# Tuning an antibody Fv against a ferredoxin

The starting design is an antibody Fv whose heavy chain (HC) and light chain (LC) lie side by side on a ferredoxin from Nitrososphaerota, possibly one domain of the protein.

Target: MGRKTKNVSPEPKKNHQNSQSKAFDHNLSVDVDESLCIGCCSCEIIAPKVFTIDKLKMINPKSHVHNQYGASYEKIMDAAETCPTKAIQVGERKSGKKIFPR

Starting design: VH: EVQLQESGPSLVKPSQTLSLTCSVTGDSITDYRWSWIRKFPGNKLEYMGYIWFETLKRYHPSLKSRISITRDTSKNQYYLQLNSVTTEDTATYYCASNNGDVWGAGTTVTVSS VL: DIVLTQSPATLSVTPGDSVSLSCRASQSVYDRLHWYQQKSHESPRLLIKYTDELQSGIPSRFSGSGSGTDFTLSINSVETEDFGMYFCQQDNATPFTFGGGTKLEIK

Predicted structure:
């Protein structure tokens, strides 16, 4: 570990140079259908760097995508398939064409 | 080649509902994402929201209480409904494929008493 | 909401000049930054998708670069048909947002 200390550089905290290669790179675009979302936490547990539940103590929290590249293809699909109402929907990144649900 | 065309009223009174139609030709709307975007006087663009697949609707949070986007695949059309309009909703409204790949010609809607 | 700040607001140039337009995001949008052109009395036209992917039918004098929070649209040797508004847009996080635009004008 003696690793790099990423402090003091006043450059913008741009996702820490995802262009530098550590970002997940996939051909997906994902979103959450709020009319179907029941606030199950499974998506946030499976892929926390993609989905976040509006934290609130409200009765109907909804999942929302805050980073399209926050997880691998497999984690995004796992979250989508695990959602009990199929609220997570997935398409091709460039075209928006439907991939899931089928 | 996909083409989009907006239609609807050019003048709406405050407190009424603005309803617009986007007619899509060149491809089926069924398996793709379709957006509404508006441009205010002063060249400010706002992404109002989209419909993706059959039921997924994503709305700009500031509009969520009064916007509805729906579609009719048998007519290959999708629609914008904006309730309780005010003069601040005066804008040119565009429909667009995906997140803005191809845009319609735009329709200017004025909200005035 | 991710705020996109475009600068300059207006850029006055002579045809033949090369120019760069800036778009800065309030937080990382990775490579999900797109550029549009809108000429007078026309609809916006997508020029560049995903930072640097030049769209079909767009002249090669247009190019894009950047990553994360800092992005640039470059026009090599501006032509008279290039004058108009230029907008950046991000689609990494909802709501999707546009920059305030840069007006490219003659002179």
């Amino acid at each position: 570990m003696g690793r790099k200390t990423k402090n003091v550089s006043p450059e913008p905290k741009k996702n820490h140079q995802n262009s530098q290669s550590k970002a997940f790179d996939h051909n997906l675009s994902v979103d959450v259908d709020e009319s179907l979302c029941i606030g199950c936490c499974s998506c946030e547990i499976i892929a926390p760097k993609v989905f976040t539940i509006d934290k609130l103590k409200m009765i109907n929290p909804k999942s929302h995508v805050h980073n399209q590249y926050g997880a691998s293809y497999e984690k995004i699909m796992d979250a989508a398939e695990t959602c009990p109402t199929k609220a997570i929907q997935v398409g091709e990144r460039k075209s928006g064409k439907k991939i899931f649900p089928r | 080649e996909v083409q989009l065309q907006e239609s609807g009223p050019s003048l709406v009174k405050p407190s009424q509902t603005l309803s617009l139609t986007c007619s899509v030709t060149g491809d089926s709307i069924t398996d793709y994402r379709w957006s509404w975007i508006r441009k205010f006087p002063g060249n400010k663009l706002e992404y109002m929201g989209y419909i993706w697949f059959e039921t997924l609707k994503r709305y700009h949070p500031s509009l969520k209480s009064r916007i509805s986007i729906t579609r009719d695949t048998s007519k290959n059309q999708y629609y914008l409904q904006l309730n309780s309009v005010t003069t601040e909703d005066t804008a040119t409204y565009y429909c667009a494929s995906n997140n803005g790949d191809v845009w319609g010609a735009g329709t200017t809607v004025t909200v005035s008493s | 909401d991710i705020v996109l700040t475009q600068s300059p607001a207006t850029l006055s140039v002579t045809p033949g000049d090369s120019v760069s337009l800036s778009c800065r995001a309030s937080q990382s949008v990775y490579d999900r930054l797109h550029w549009y052109q809108q000429k007078s009395h026309e609809s916006p036209r997508l020029l560049i998708k995903y930072t640097d992917e030049l769209q079909s039918g767009i002249p090669s004098r247009f190019s894009g670069s950047g990553s994360g929070t800092d992005f640039t649209l470059s026009i090599n040797s501006v032509e008279t048909e290039d004058f108009g508004m230029y907008f950046c847009q991000q689609d990494n996080a909802t709501p999707f947002t546009f920059g305030g635009g840069t007006k490219l004008e003659i002179k």

Residues are numbered sequentially along each chain, and those without HC or LC belong to the target. The HC covers the strands around Asp31 and Val90, while the LC meets the loop from His66 to Tyr69. Both reach the loop carrying Arg93 and Lys94.

Every structure and binding change here is computed, not measured. Each variant is compared with the template, the best design so far.

## LC Ser28Asn

LC Ser28 has no lasting contact with the target. Does a longer polar side chain help? Computed binding holds level. Asparagine finds no partner either, and the template stays.

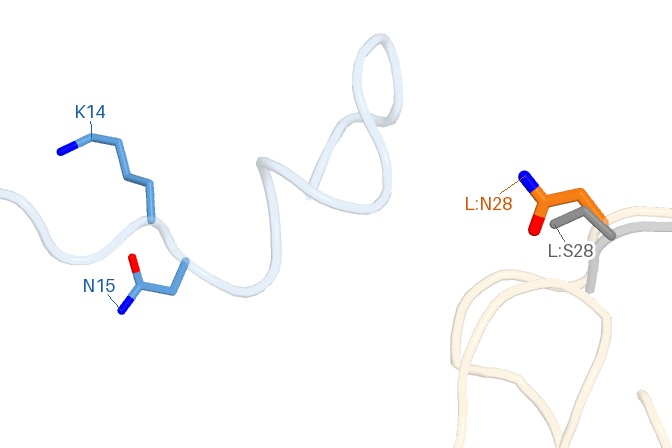
LC Ser28Asn near target Lys14 and Asn15, with the old side chain gray, the new one orange and target residues blue. Throughout, dashed lines are the polar contacts of just the one model drawn; only those that persist from model to model count as bonds in the text.

## HC Tyr32Phe

HC Tyr32 rests against Ser95 and Lys97. What happens without its hydroxyl? The modelled interaction is about the same, so tyrosine remains. Phenylalanine touches the same residues, suggesting that the ring does the work.

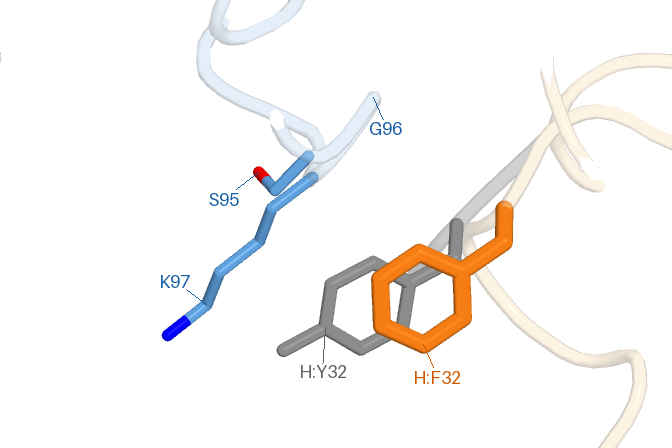
HC Tyr32Phe beside target Ser95, Gly96 and Lys97.

## LC Ala93Val

LC Ala93 sits against His66. How does a branched side chain fare? Computed binding goes up, and this variant becomes the template. Valine only grazes His66, while LC Asp31 gains a salt bridge to Arg93. That bridge also appeared with HC Tyr32Phe, without benefit, so the contacts leave the gain unexplained.

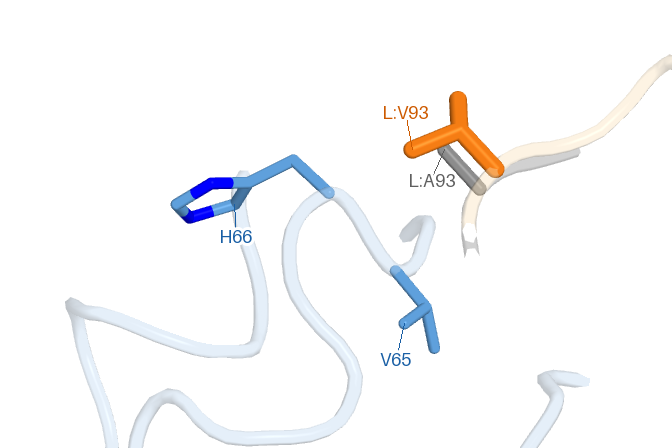
LC Ala93Val beside target Val65 and His66.

## HC Asp31Glu

HC Asp31 leans on Lys98, and their backbones share a hydrogen bond. Does lengthening the acid matter? Computed binding hardly moves, and the swap is dropped. The packing goes, but the backbone bond, which needs no particular side chain, survives.

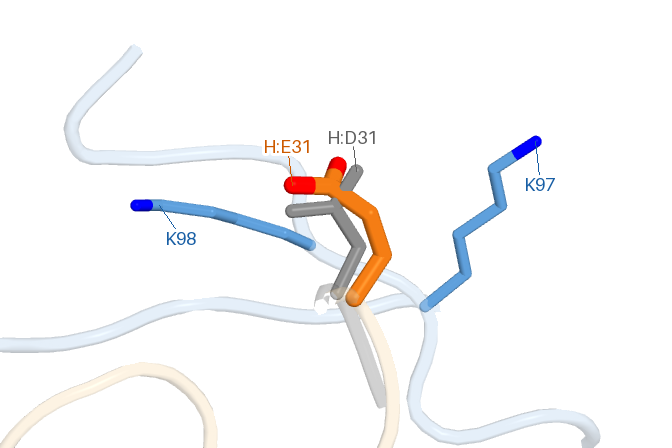
HC Asp31Glu beside target Lys97 and Lys98.

## LC Asn92Gln

In the template, LC Asn92 just brushes Gln68 and Tyr69. What does an extra methylene do? The modelled interaction gets stronger, and the swap is kept. Glutamine lies against Asn67 and Gln68, hydrogen bonding to the former and to the latter's backbone. Its length probably brings the amide within reach of this polar loop.

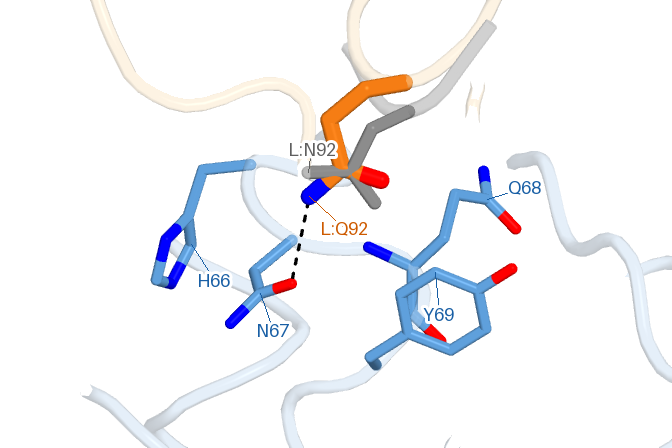
LC Asn92Gln beside target His66 to Tyr69.

## HC Arg58Pro

HC Arg58 forms salt bridges with Asp31 and Glu34 and hydrogen bonds to the Val32 backbone. Can proline stand in? This variant is expected to be a weaker binder and is set aside. Proline scarcely reaches Asp31, and HC Trp52 and HC Leu56 lose some packing. The acidic patch likely needs its positive partner.

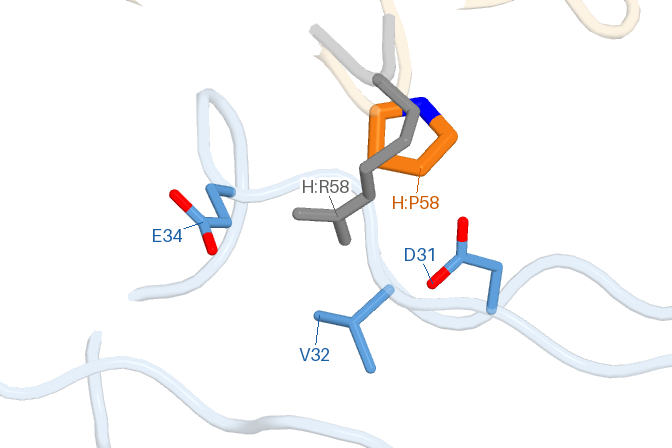
HC Arg58Pro beside target Asp31, Val32 and Glu34.

## HC Asn98Phe

HC Asn98 hydrogen bonds to the Lys94 backbone and touches Ser95. Does an aromatic ring suit this spot? Computed binding goes down, so asparagine stays. Phenylalanine makes no lasting contact, and although HC Asn99 picks up the bond, LC Lys49 loses its own to Lys94. This stretch of backbone seems to prefer a small polar partner.

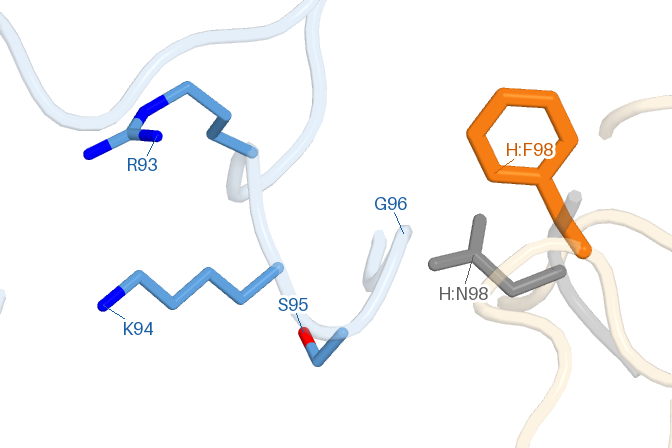
HC Asn98Phe beside target Arg93 to Gly96.

## HC Phe53Leu + LC Tyr30Leu + LC Arg32Glu + LC Tyr50Leu

HC Phe53 contacts Gln89 and Lys98. LC Tyr30 and LC Arg32 flank Tyr69, bonding to Asn67 and the Leu28 backbone respectively, while LC Tyr50 bonds to the Arg93 backbone. What follows from three leucines and a charge reversal?

The modelled interaction gets weaker, and the template stands. The pose shifts and those three hydrogen bonds vanish, which may outweigh a new salt bridge from LC Glu32 to Arg93. No single swap can be blamed.

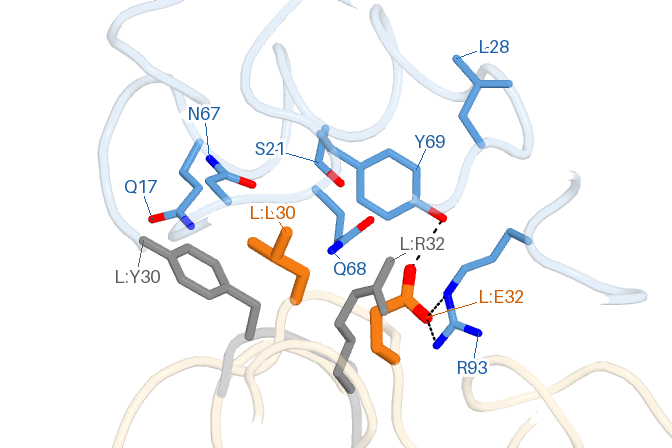
LC Tyr30Leu + LC Arg32Glu near target Ser21, Leu28, Asn67, Tyr69 and Arg93.

## HC Leu56Pro + LC Tyr30His + LC Asp31Glu + LC Val93Ile

HC Leu56 covers Asp31 to Asp33 and Gln89, its backbone bonding to Asp33. LC Tyr30 bonds to Asn67, LC Asp31 to Tyr69 and Arg93, and LC Val93 grazes His66. How do these swaps combine?

Computed binding drops, and none is kept. In a shifted pose, LC Glu31 adds a salt bridge to Lys22, but LC His30 misses Asn67. HC Pro56 loses the backbone bond, plausibly because proline has no amide hydrogen to donate.

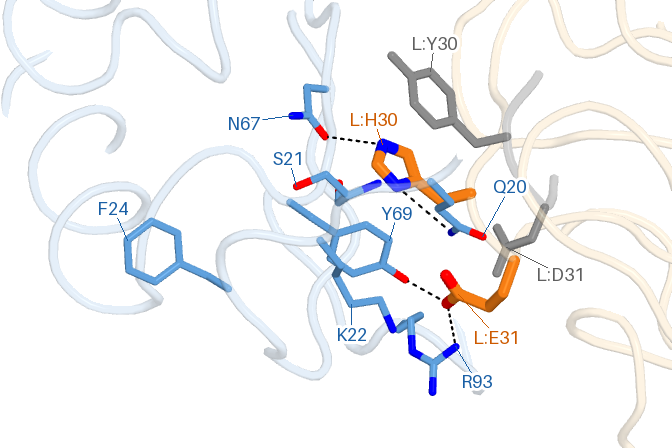
LC Tyr30His + LC Asp31Glu near target Lys22, Asn67, Tyr69 and Arg93.

## HC Asp31Glu, with LC Gln92 present

HC Asp31 still touches Lys98 and bonds to its backbone. Does glutamate behave differently in this template? Again computed binding is essentially unchanged, and aspartate stays. As before, only the backbone bond persists.

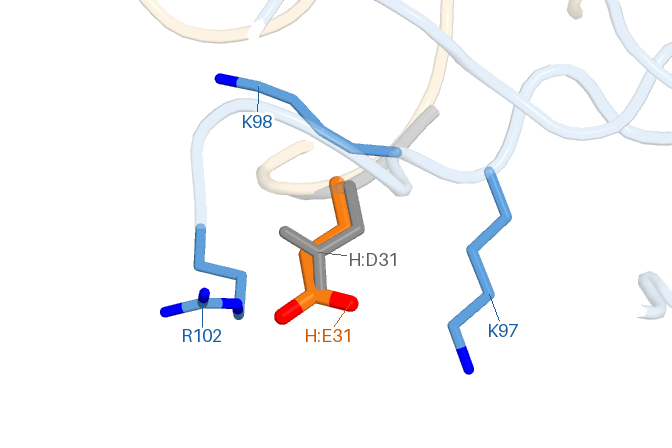
HC Asp31Glu near target Lys97, Lys98 and Arg102.

## HC Tyr32Asn + HC Trp52Thr + LC Asp31Leu + LC Asp52Met

HC Tyr32 touches Ser95 and Lys97, and HC Trp52 spans both strands and bonds to the Gly96 backbone. LC Asp31 holds Tyr69 and Arg93, while LC Asp52 has no regular partner. What if both aromatics shrink and both acids turn nonpolar?

The variant is expected to be a far weaker binder and is discarded. It has no reliably predicted placement, so new contacts cannot be read. Losing the broad tryptophan surface is one plausible cause among several.

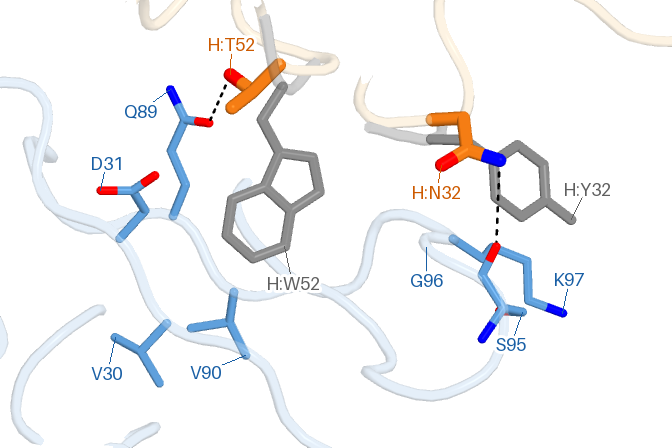
HC Trp52Thr + HC Tyr32Asn near target Val30, Asp31, Val90 and Gly96.

## LC Gln55Glu

LC Gln55 makes no steady contact. Does a negative charge register here? The modelled interaction stays about level, leaving the template as it is. Glutamate also lacks a partner, probably because it lies too far away.

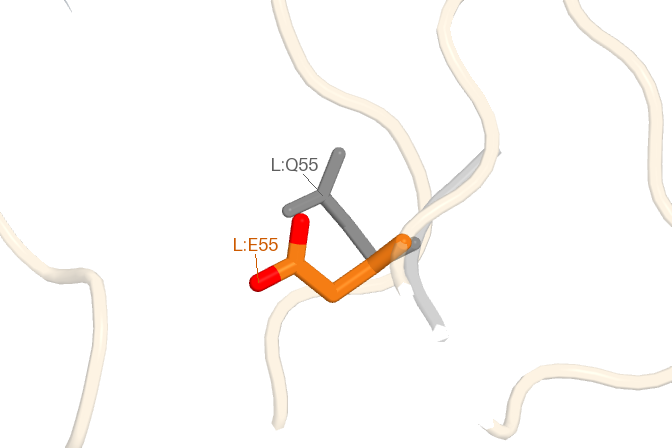
LC Gln55Glu, with no target residue close enough to draw.

## HC Phe53Asn

HC Phe53 lies against Gln89 and Lys98. Will a small amide serve? Computed binding falls, and the swap is dropped. Asparagine only skims Lys98, the pose slides, and HC Trp52 loses Ser29 to Asp31. Nonpolar bulk here may help seat the neighbouring tryptophan.

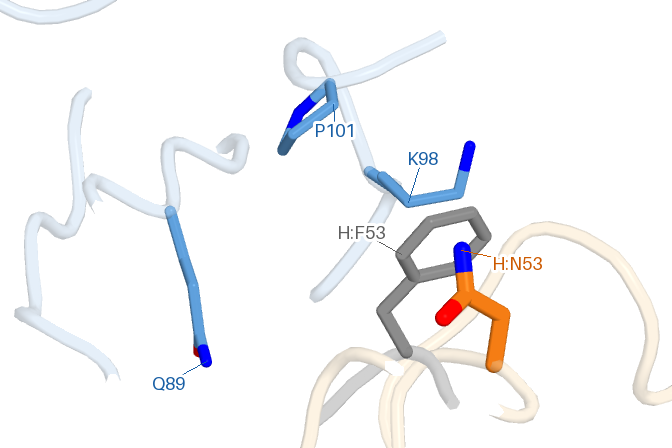
HC Phe53Asn near target Gln89, Lys98 and Pro101.

## HC Asp31Glu + HC Phe53Leu + HC Asn99Thr + HC Asp101Glu

HC Asp31 and HC Phe53 both meet Lys98, the latter also Gln89. HC Asn99 has no steady contact, and HC Asp101 grazes Lys94. What do these swaps do together?

The modelled interaction gets stronger, making this the template. HC Glu31 and HC Leu53 keep their predecessors' contacts, HC Thr99 makes none, and HC Glu101 brushes Arg93 and Lys94. HC Asn98 gains a hydrogen bond to the Arg93 backbone, though LC Lys49 releases Lys94. That rearrangement may help, but no swap can be credited alone.

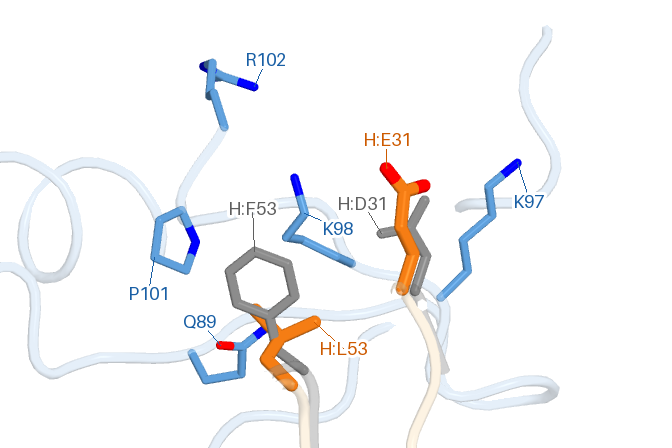
HC Phe53Leu + HC Asp31Glu near target Gln89, Lys97 and Lys98.

## HC Glu31Asp + HC Leu53Phe + HC Glu101Asp + LC Gln92Asn

HC Glu31 and HC Leu53 touch Lys98, HC Glu101 brushes Arg93 and Lys94, and LC Gln92 bonds to Asn67 and Gln68. What does restoring their original residues do?

Computed binding goes down, so the template holds. HC Phe53 adds contact with Val90 and Lys97, but LC Asn92 hardly reaches Gln68, and HC Arg33 loses its bond to Ser29. Given its earlier gain alone, losing the glutamine likely contributes.

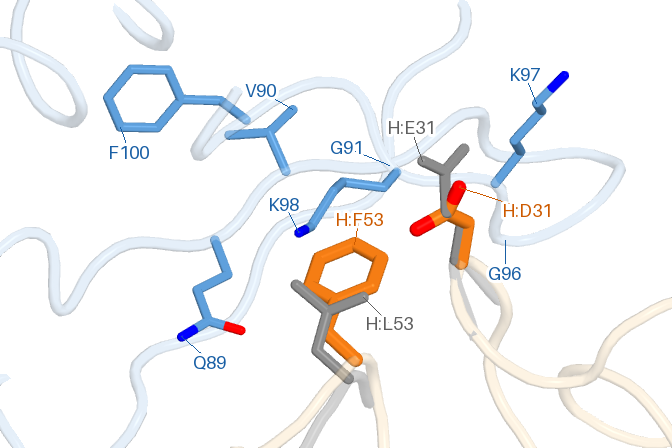
HC Leu53Phe + HC Glu31Asp near target Gln89, Val90, Lys97 and Lys98.

## HC Trp52Met

HC Trp52 covers Ser29 to Asp31 and Gln89 to Gly91, and bonds to the Gly96 backbone. Can a flexible nonpolar chain replace it? The modelled interaction gets much weaker, and tryptophan stays. The pose shifts, with methionine touching only Gln89 and Lys98. It probably misses both the indole's flat face and its hydrogen-bond donor.

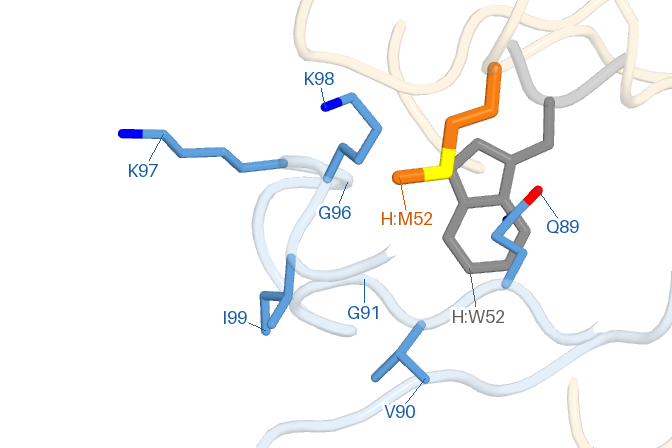
HC Trp52Met near target Gln89 to Gly91, Gly96 and Lys98.

## HC Trp52Tyr + HC Leu56Arg + HC Glu101Trp + LC Gln92Phe

HC Trp52 and HC Leu56 cover the strands, HC Glu101 grazes Arg93 and Lys94, and LC Gln92 holds Asn67 and Gln68. How do three different aromatics and an arginine fare?

This variant is expected to be a weaker binder and is not kept. It docks differently, with HC Tyr52 by Lys98 and Pro101, HC Arg56 by Leu36, HC Trp101 on Arg93 and LC Phe92 on His64. These contacts apparently cannot replace the old network.

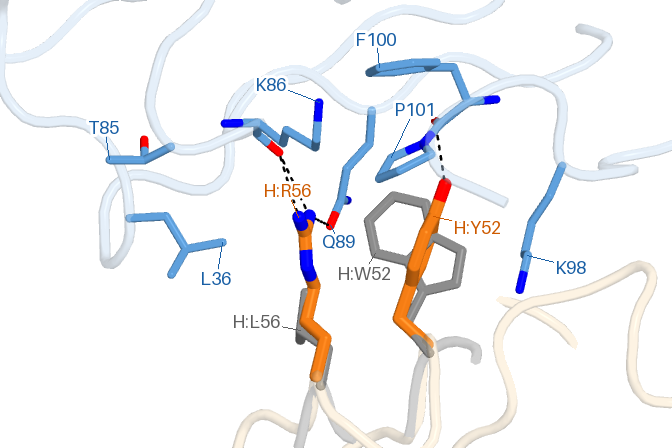
HC Trp52Tyr + HC Leu56Arg near target Leu36, Gln89, Lys98 and Pro101, with the old binder laid onto the new pose.

## What this target wants

The best design carries LC Asn92Gln + LC Ala93Val + HC Asp31Glu + HC Phe53Leu + HC Asn99Thr + HC Asp101Glu. Its interface is confidently modelled, and it is expected to be a far stronger binder than the start.

Final design: VH: EVQLQESGPSLVKPSQTLSLTCSVTGDSITEYRWSWIRKFPGNKLEYMGYIWLETLKRYHPSLKSRISITRDTSKNQYYLQLNSVTTEDTATYYCASNTGEVWGAGTTVTVSS VL: DIVLTQSPATLSVTPGDSVSLSCRASQSVYDRLHWYQQKSHESPRLLIKYTDELQSGIPSRFSGSGSGTDFTLSINSVETEDFGMYFCQQDQVTPFTFGGGTKLEIK

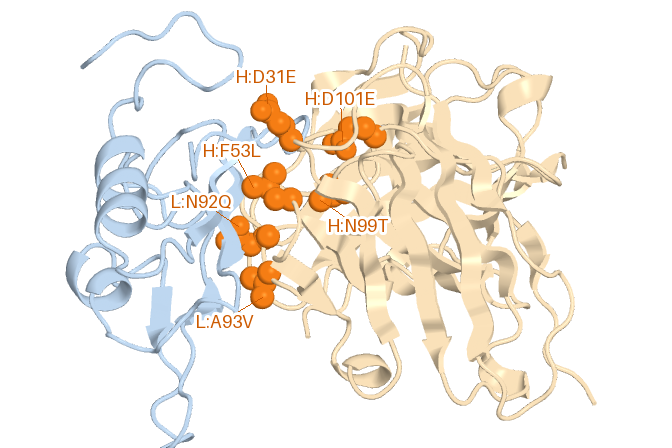
The final complex, with the target pale blue, the binder pale orange and side chains that differ from the start as orange spheres.

The predictions favor HC Trp52 across the strands, a sizeable nonpolar neighbour at HC 53, and HC Arg58 against acidic Asp31 and Glu34. They also favor polar partners for the loops: HC Asn98 at the Arg93 and Lys94 backbone, and LC Gln92 at Asn67 and Gln68. Valine is preferred to alanine at LC 93, for unclear reasons.

HC Leu56, LC Tyr30, LC Asp31, LC Arg32 and LC Tyr50 also carry the interface, though they were changed only in groups. The modelled results argue against replacing the tryptophan, putting proline in the HC strand-binding segment, or trading hydrogen-bonding side chains for nonpolar ones, and they show little return from swaps at LC 28 or LC 55.